Scientist: The target is a T9SS type A sorting domain-containing protein from Flavobacterium: AGVYTVDALVQMPNYNDLQLSATMTIDNATITGVMFNNGTFTYDGTAHSIFVSGTTAGATVIYTITDSQNNTQPGNSAVNVGVYTVTAIISMANYENLELQAILTIDNDLGISESEEETKISVYPNPFTDIIKVSKIENVKVIYVFDISGRLVRTLAPSTELNLSNLAQESYLLVIVMENNYKKSFKIIKK

The starting nanobody, numbered sequentially, is: QVQLQESGGGLVQAGGSLRLSCAASGSISNLFAMGWYRQAPGKEREFVATIFWFGWPGYADSVKGRFTISRDNAKNTVYLQMNSLKPEDTAVYYCAVLLLDVDSDDPVLRYWGQGTQVTVSS

Here is the predicted structure of the unmutated complex.
Amino acid sequence: AGVYTVDALVQMPNYNDLQLSATMTIDNATITGVMFNNGTFTYDGTAHSIFVSGTTAGATVIYTITDSQNNTQPGNSAVNVGVYTVTAIISMANYENLELQAILTIDNDLGISESEEETKISVYPNPFTDIIKVSKIENVKVIYVFDISGRLVRTLAPSTELNLSNLAQESYLLVIVMENNYKKSFKIIKK
Amino acid sequence: QVQLQESGGGLVQAGGSLRLSCAASGSISNLFAMGWYRQAPGKEREFVATIFWFGWPGYADSVKGRFTISRDNAKNTVYLQMNSLKPEDTAVYYCAVLLLDVDSDDPVLRYWGQGTQVTVSS
């Protein structure tokens, strides 16, 4: 890429020479063939990373990672339970920069608990008839209920008892959002 | 911004199978779910299948047992395997990405693909 000068000299018998000059511009190309995929890991106390793929020699990749509170820092790795947005900027000489994003998830909702930490929240009974109890509401910001299509059907304030008596008899996703924007998700069944 | 690239539609005889694919790219943050919806001529868009970010699938009653949704997290791609197709499955099928923004009054942001036509002949 660059801006180049092209000079021409035009000569004719019985005429003065003519000097001409022009500029040629070659624009940067577009990077293709690069993917940045989400990654999901179970918390184990170690760092987990996600990476772009499909880069060629000469490309530089710089990562930043943003937590659910919009705090951004360098890198593409996380240890603690949470959902992180990782941004990759891919640069190469004579190419426009390419920006890609992917989600890194570290979670503990595979039914395996590594700790008796105070952040453990339980919901019960399941299946439920009318009321779902929530074992702890400390630092809970909001509670959402989604149907299986991903439609929001309820927004609830934090409470140890949730009245869901007017939901249809179906499966739902209960999402408890913490003040730090970490999400705890529960499949619930209304009977 | 999220870009969705759908493929796999086409014409098939009743009883046949098709597999739809949807690759999501671009800026994907706060992924909540990916899914498939469809719209037949003269009808409203209807839910077909979803898969939540932790792998839990959901299906409309009309497709349970015939359709299977799956997701390749490494490729950020969702698939819909459609078996035992019926003429009433004829529709434009749309891929969707759902993002969850917990700081918003409407916390679910929806992005749609351009759609892929599925036609099931009798």

Colleague: All the structures and binding changes here are computed predictions, not measurements.

Scientist: The first design changes the binder's Trp53 to Tyr and Gly58 to Ala in CDR2. The old residues graze the target's Ser185 and Ile148, respectively. True or false: predicted binding falls below the starting design's.

Colleague: False, it is about equal, so neither mutation stays. Ala58 rests against Ile148, while Tyr53 finds no lasting contact.

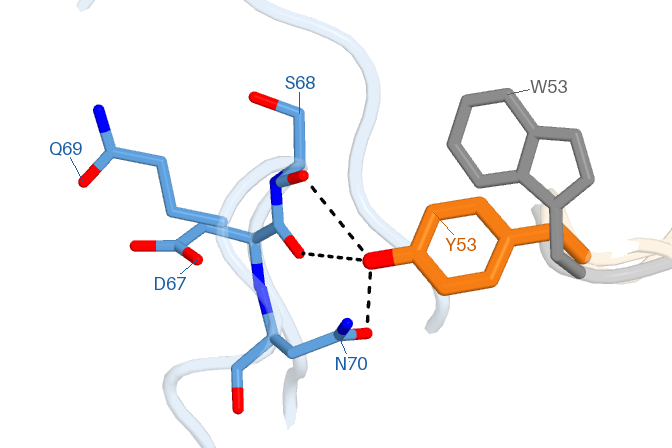
Trp53 to Tyr with target Asp67 to Asn70, showing old side chains in gray, new in orange and target residues in blue. Each close-up shows one of several predicted models, with close polar atoms joined by dashes; the text goes by what most predictions agree on, which may be fewer bonds.

Scientist: Next come Leu98 to Ile and Leu109 to Thr in CDR3. Leu98 lies against the target's Gly150, and Leu109 has no steady partner. Is predicted affinity enhanced?

Colleague: Yes, and this becomes the best design so far. Their own contacts are unchanged, but the binder shifts, bringing its Phe32 onto target Val175 and its Leu100 onto Tyr144. That may explain the gain, though neither mutation can be credited alone.

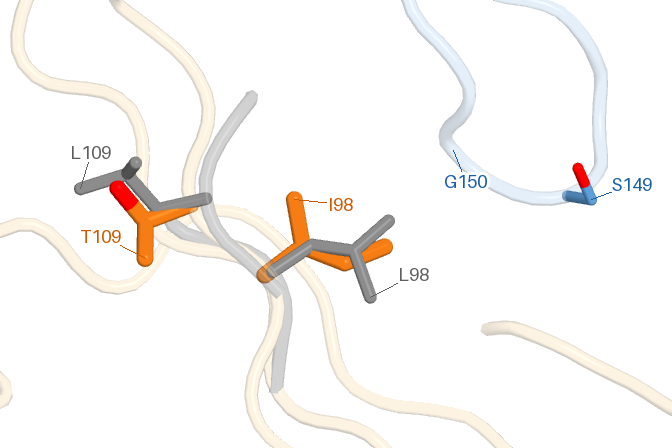
Leu98 to Ile and Leu109 to Thr, with target Ser149 and Gly150.

Scientist: On that design, take Gly58 to Ala with Asp105 to Pro in CDR3. Gly58 skims target Ile148, and Asp105 holds nothing steadily. Does the modelled binder bind more or less avidly?

Colleague: Apparently neither, so both are dropped. Ala58 again meets Ile148 without evident benefit, and Pro105 makes no stable contact.

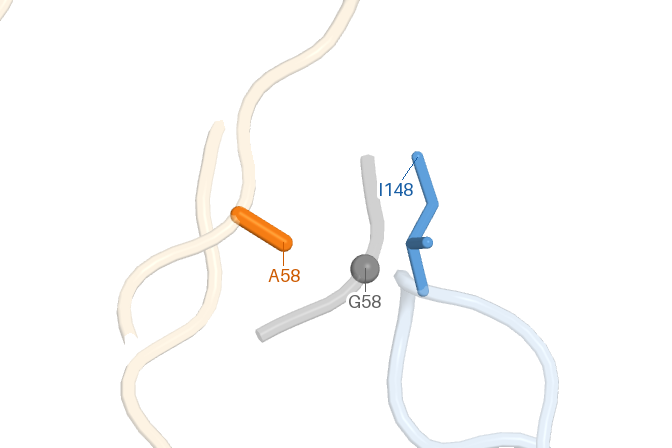
Gly58 to Ala, with target Ile148.

Scientist: Now Asn30 to Asp in CDR1, Phe54 to Asn in CDR2, and Asp105 to Pro. Only Phe54 has steady contacts, touching target Ile103, Leu173 and Ser185, with a backbone hydrogen bond to Ile103. Tell me whether predicted binding is affected.

Colleague: It doesn't appear to be, and none is kept. Asn54 trades those contacts for a hydrogen bond to Ser185, while the binder's Trp53 settles against Val175 and Ser185, perhaps compensating.

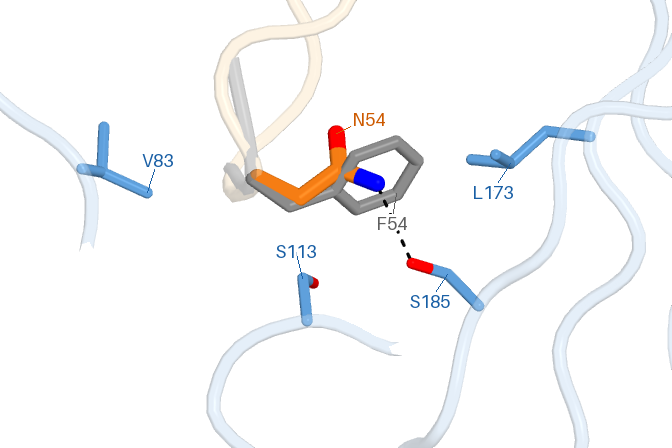
Phe54 to Asn, with target residues including Leu173 and Ser185.

Scientist: In the best design so far, Trp53 leans on target Lys183. With Trp53 to Tyr alone, would the binder lose grip?

Colleague: No, its predicted grip stays the same, and Trp remains. Tyr53 has no steady contact, suggesting that Trp's contact with Lys183 contributes little here.

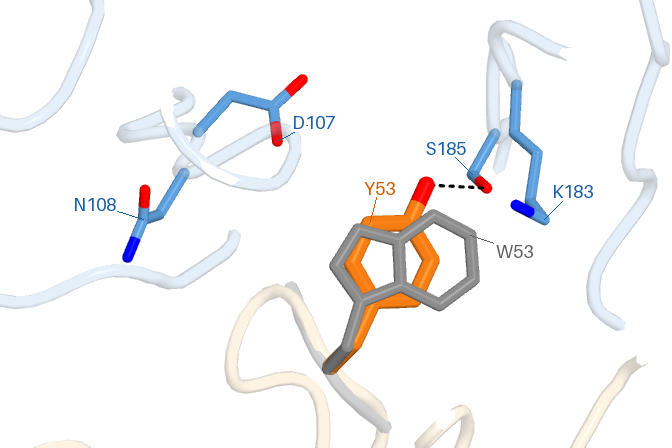
Trp53 to Tyr, with target residues including Lys183 and Ser185.

Scientist: Consider Thr50 to Gly and Phe52 to Gly in CDR2, plus Arg110 to Gln in CDR3. On the target, Thr50 touches Ser149 and hydrogen-bonds to Ile148's backbone, Phe52 covers Gly150 and Leu173, and Arg110 bonds to Gly150's backbone. True or false: predicted binding drops below the best design so far.

Colleague: True, far below, so the design is discarded. It has no reliable predicted placement on the target. Glycines cannot supply that packing or side-chain bonding, and Gln is shorter than Arg, so the hold on this target loop probably fails. The individual effects can't be separated.

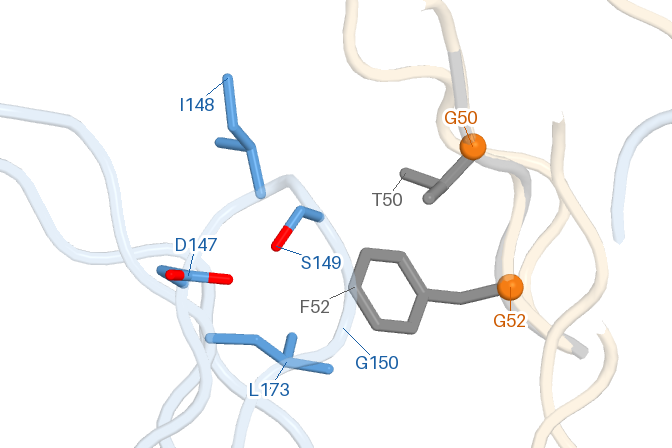
Thr50 to Gly and Phe52 to Gly, laid onto the earlier pose, with target Asp147 to Gly150 and Leu173.

Scientist: What about Trp53 to Tyr, Phe54 to Asn and Asp105 to Pro together? Trp53 touches target Lys183, Phe54 touches Ile103, Leu173 and Ser185, and Asp105 has no partner. Does the variant show enhanced affinity?

Colleague: Yes, in the prediction, and all three carry forward. Tyr53 now lies against Lys183 and Ser185 and hydrogen-bonds to the latter, while Asn54 only brushes the target and Pro105 stays free. Each mutation appeared earlier without a gain, so the combination seems to matter. Perhaps the smaller Asn54 lets Tyr53 settle.

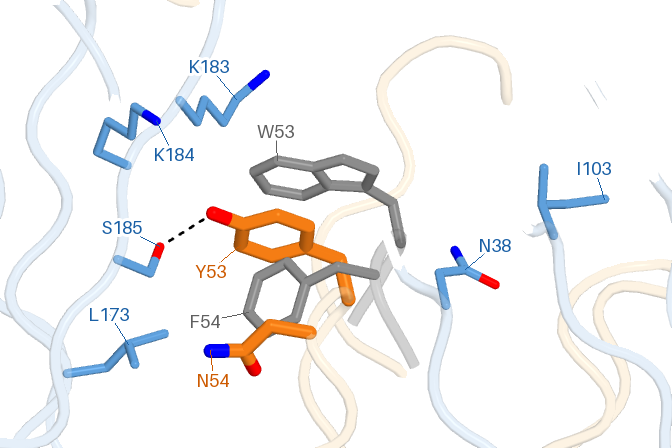
Trp53 to Tyr and Phe54 to Asn, with target residues including Leu173, Lys183 and Ser185.

Scientist: Phe32 in CDR1 sits on the target's Phe146, Leu173 and Val175. After Phe32 to Leu, is binding more or less avid?

Colleague: Predicted binding looks unchanged, and Phe stays. Leu32 keeps only Phe146, but the binder's Phe52 now reaches that ring too. A smaller hydrophobic side chain may suffice when a neighbour helps.

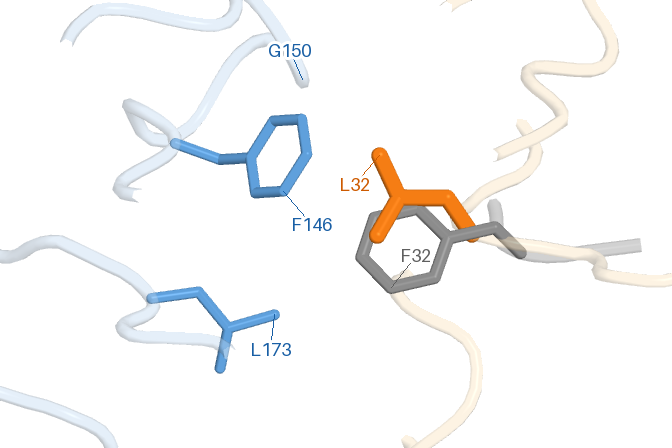
Phe32 to Leu, with target Phe146, Gly150 and Leu173.

Scientist: Tyr59 in CDR2 only grazes target Ile148. Tell me whether Tyr59 to Asn affects binding.

Colleague: Not in the prediction, so Tyr stays. Asn59 is just as peripheral, which suggests the ring adds little.

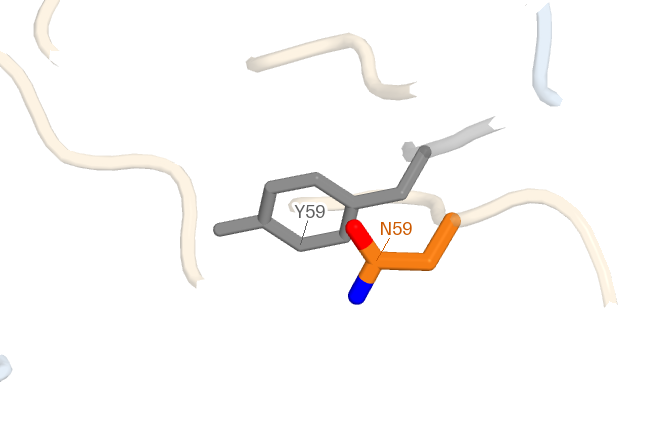
Tyr59 to Asn, with no target residue close enough to draw.

Scientist: Gly58 still just skims target Ile148. Would Gly58 to Pro loosen the grip?

Colleague: No, it is predicted to tighten, making this the best design so far. Pro58 presses against Ile148, the binder's Thr50 moves its hydrogen bond from Ser149's backbone to Ile148's, and its Arg110 bonds to Ser149's backbone. Ala also reached Ile148 in designs that gained nothing, so proline's larger ring or stiffer backbone may be what counts.

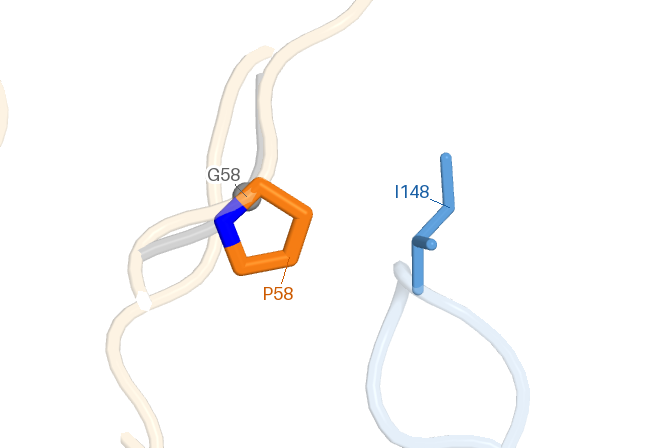
Gly58 to Pro, with target Ile148.

Scientist: Asp103 in CDR3 forms a salt bridge with target Lys141 and a hydrogen bond to Asn181. True or false: Asp103 to Thr weakens predicted binding.

Colleague: False, it holds about level, and Asp is retained. Thr103 hardly reaches either partner, but the binder's Val102 gains a backbone hydrogen bond to Lys141 and contact with Lys183, possibly offsetting the loss.

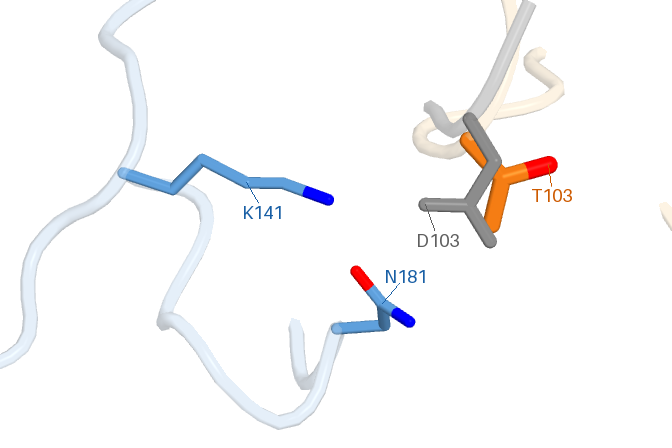
Asp103 to Thr, with target Lys141 and Asn181.

Scientist: Next are Phe32 to Pro, Tyr59 to Phe and Val102 to Thr. Phe32 covers target Phe146, Leu173 and Val175, Tyr59 brushes Ile148, and Val102 in CDR3 touches Val177 and Asn181. Is predicted affinity enhanced?

Colleague: No, it is greatly diminished, and none is kept. Pro32 loses its hold on the hydrophobic patch, Phe59 stays marginal, and Thr102 touches Tyr144 and Val177. The binder's Tyr53 and Leu100 also leave Lys183. Pro32 is a plausible cause, since the tolerated Leu at least kept Phe146, but it isn't tested alone.

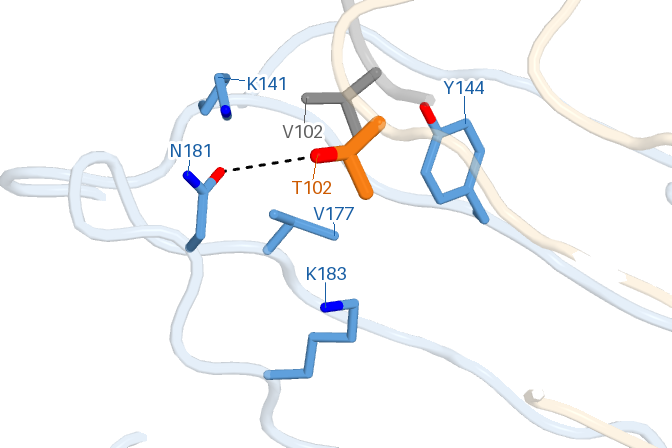
Val102 to Thr, with target residues including Tyr144, Val177 and Asn181.

Scientist: Take Tyr53 to Leu and Gly55 to Ser in CDR2. Tyr53 lies on target Lys183 and hydrogen-bonds to Ser185, while Gly55 has no steady contact. Does the binder bind more or less avidly?

Colleague: Less avidly, the prediction says, so both are rejected. Leu53 has no hydroxyl to bond with and loses the packing too, while Ser55 only brushes Leu173 and Ser185. Losing Tyr's contacts may be responsible, though replacing the flexible glycine could also strain the loop.

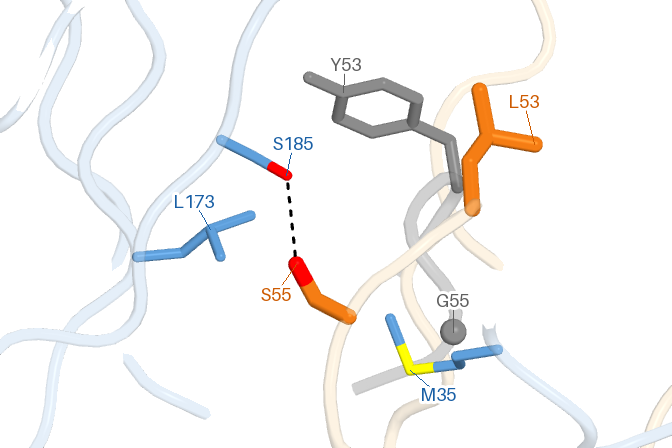
Tyr53 to Leu and Gly55 to Ser, with target residues including Leu173 and Ser185.

Scientist: Leu100 in CDR3 nestles against target Tyr144, Phe146 and Lys183. Tell me whether Leu100 to Asn affects binding.

Colleague: Predicted binding is about the same, and Leu stays. The similarly sized Asn100 loses Phe146 but keeps Tyr144 and Lys183, whose polar groups may make this spot tolerant of an amide.

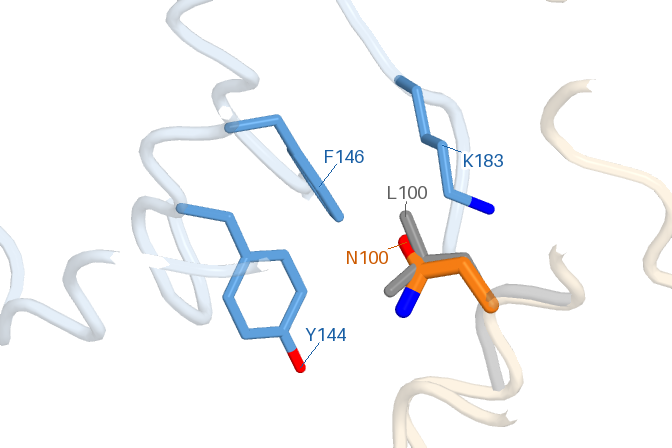
Leu100 to Asn, with target Tyr144, Phe146 and Lys183.

Scientist: Asp103 still pairs with target Lys141 and Asn181. With Asp103 to Ser, would the binder lose grip?

Colleague: No, the modelled grip is comparable, and Asp stays. Like Thr, Ser scarcely reaches those partners, so the salt bridge seems dispensable, perhaps because water competes for the charges.

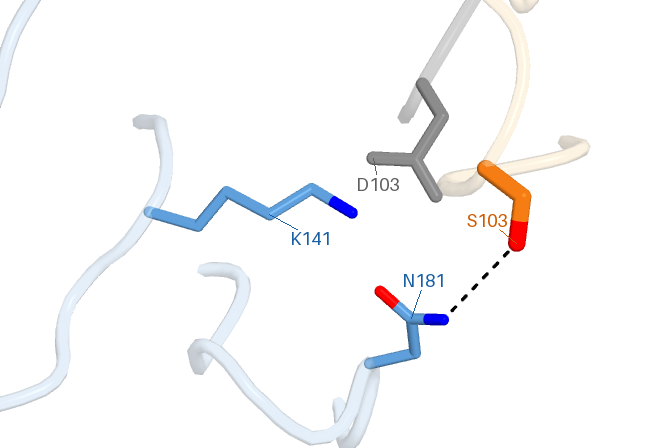
Asp103 to Ser, with target Lys141 and Asn181.

Scientist: Which design is best overall?

Colleague: The one that adds Gly58 to Pro. It also carries Trp53 to Tyr, Phe54 to Asn, Leu98 to Ile, Asp105 to Pro and Leu109 to Thr. It is predicted to bind far better than the start, with a confidently modelled interface.

Its sequence is: QVQLQESGGGLVQAGGSLRLSCAASGSISNLFAMGWYRQAPGKEREFVATIFYNGWPPYADSVKGRFTISRDNAKNTVYLQMNSLKPEDTAVYYCAVILLDVDSPDPVTRYWGQGTQVTVSS

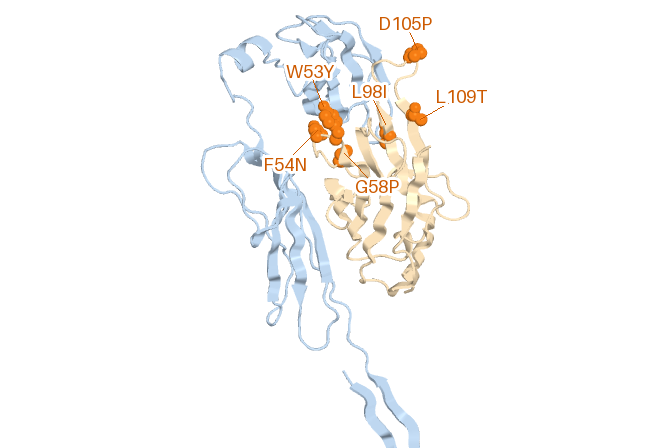
The final complex, with the target pale blue, the binder pale orange and the changed side chains as orange spheres.

Scientist: What does this target want from a binder?

Colleague: The predictions favor a close hold on its Ile148 to Gly150 loop. The binder's Phe47, Phe52, Trp56 and Pro58 supply hydrophobic packing there, while Tyr37, Thr50 and Arg110 hydrogen-bond to the loop's backbone, although Tyr37, Phe47 and Trp56 are never varied.

They also favor a hydrophobic side chain, Phe or Leu, at binder position 32 against target Phe146, and Tyr53 with Asn54 beside it to meet Lys183 and Ser185. Binder positions 59, 100 and 103 accept the polar replacements tried, without gain.

The combinations to avoid are those that strip the side chains at 50 and 52 while shortening 110, put proline at 32 alongside changes at 59 and 102, or pair Leu53 with Ser55.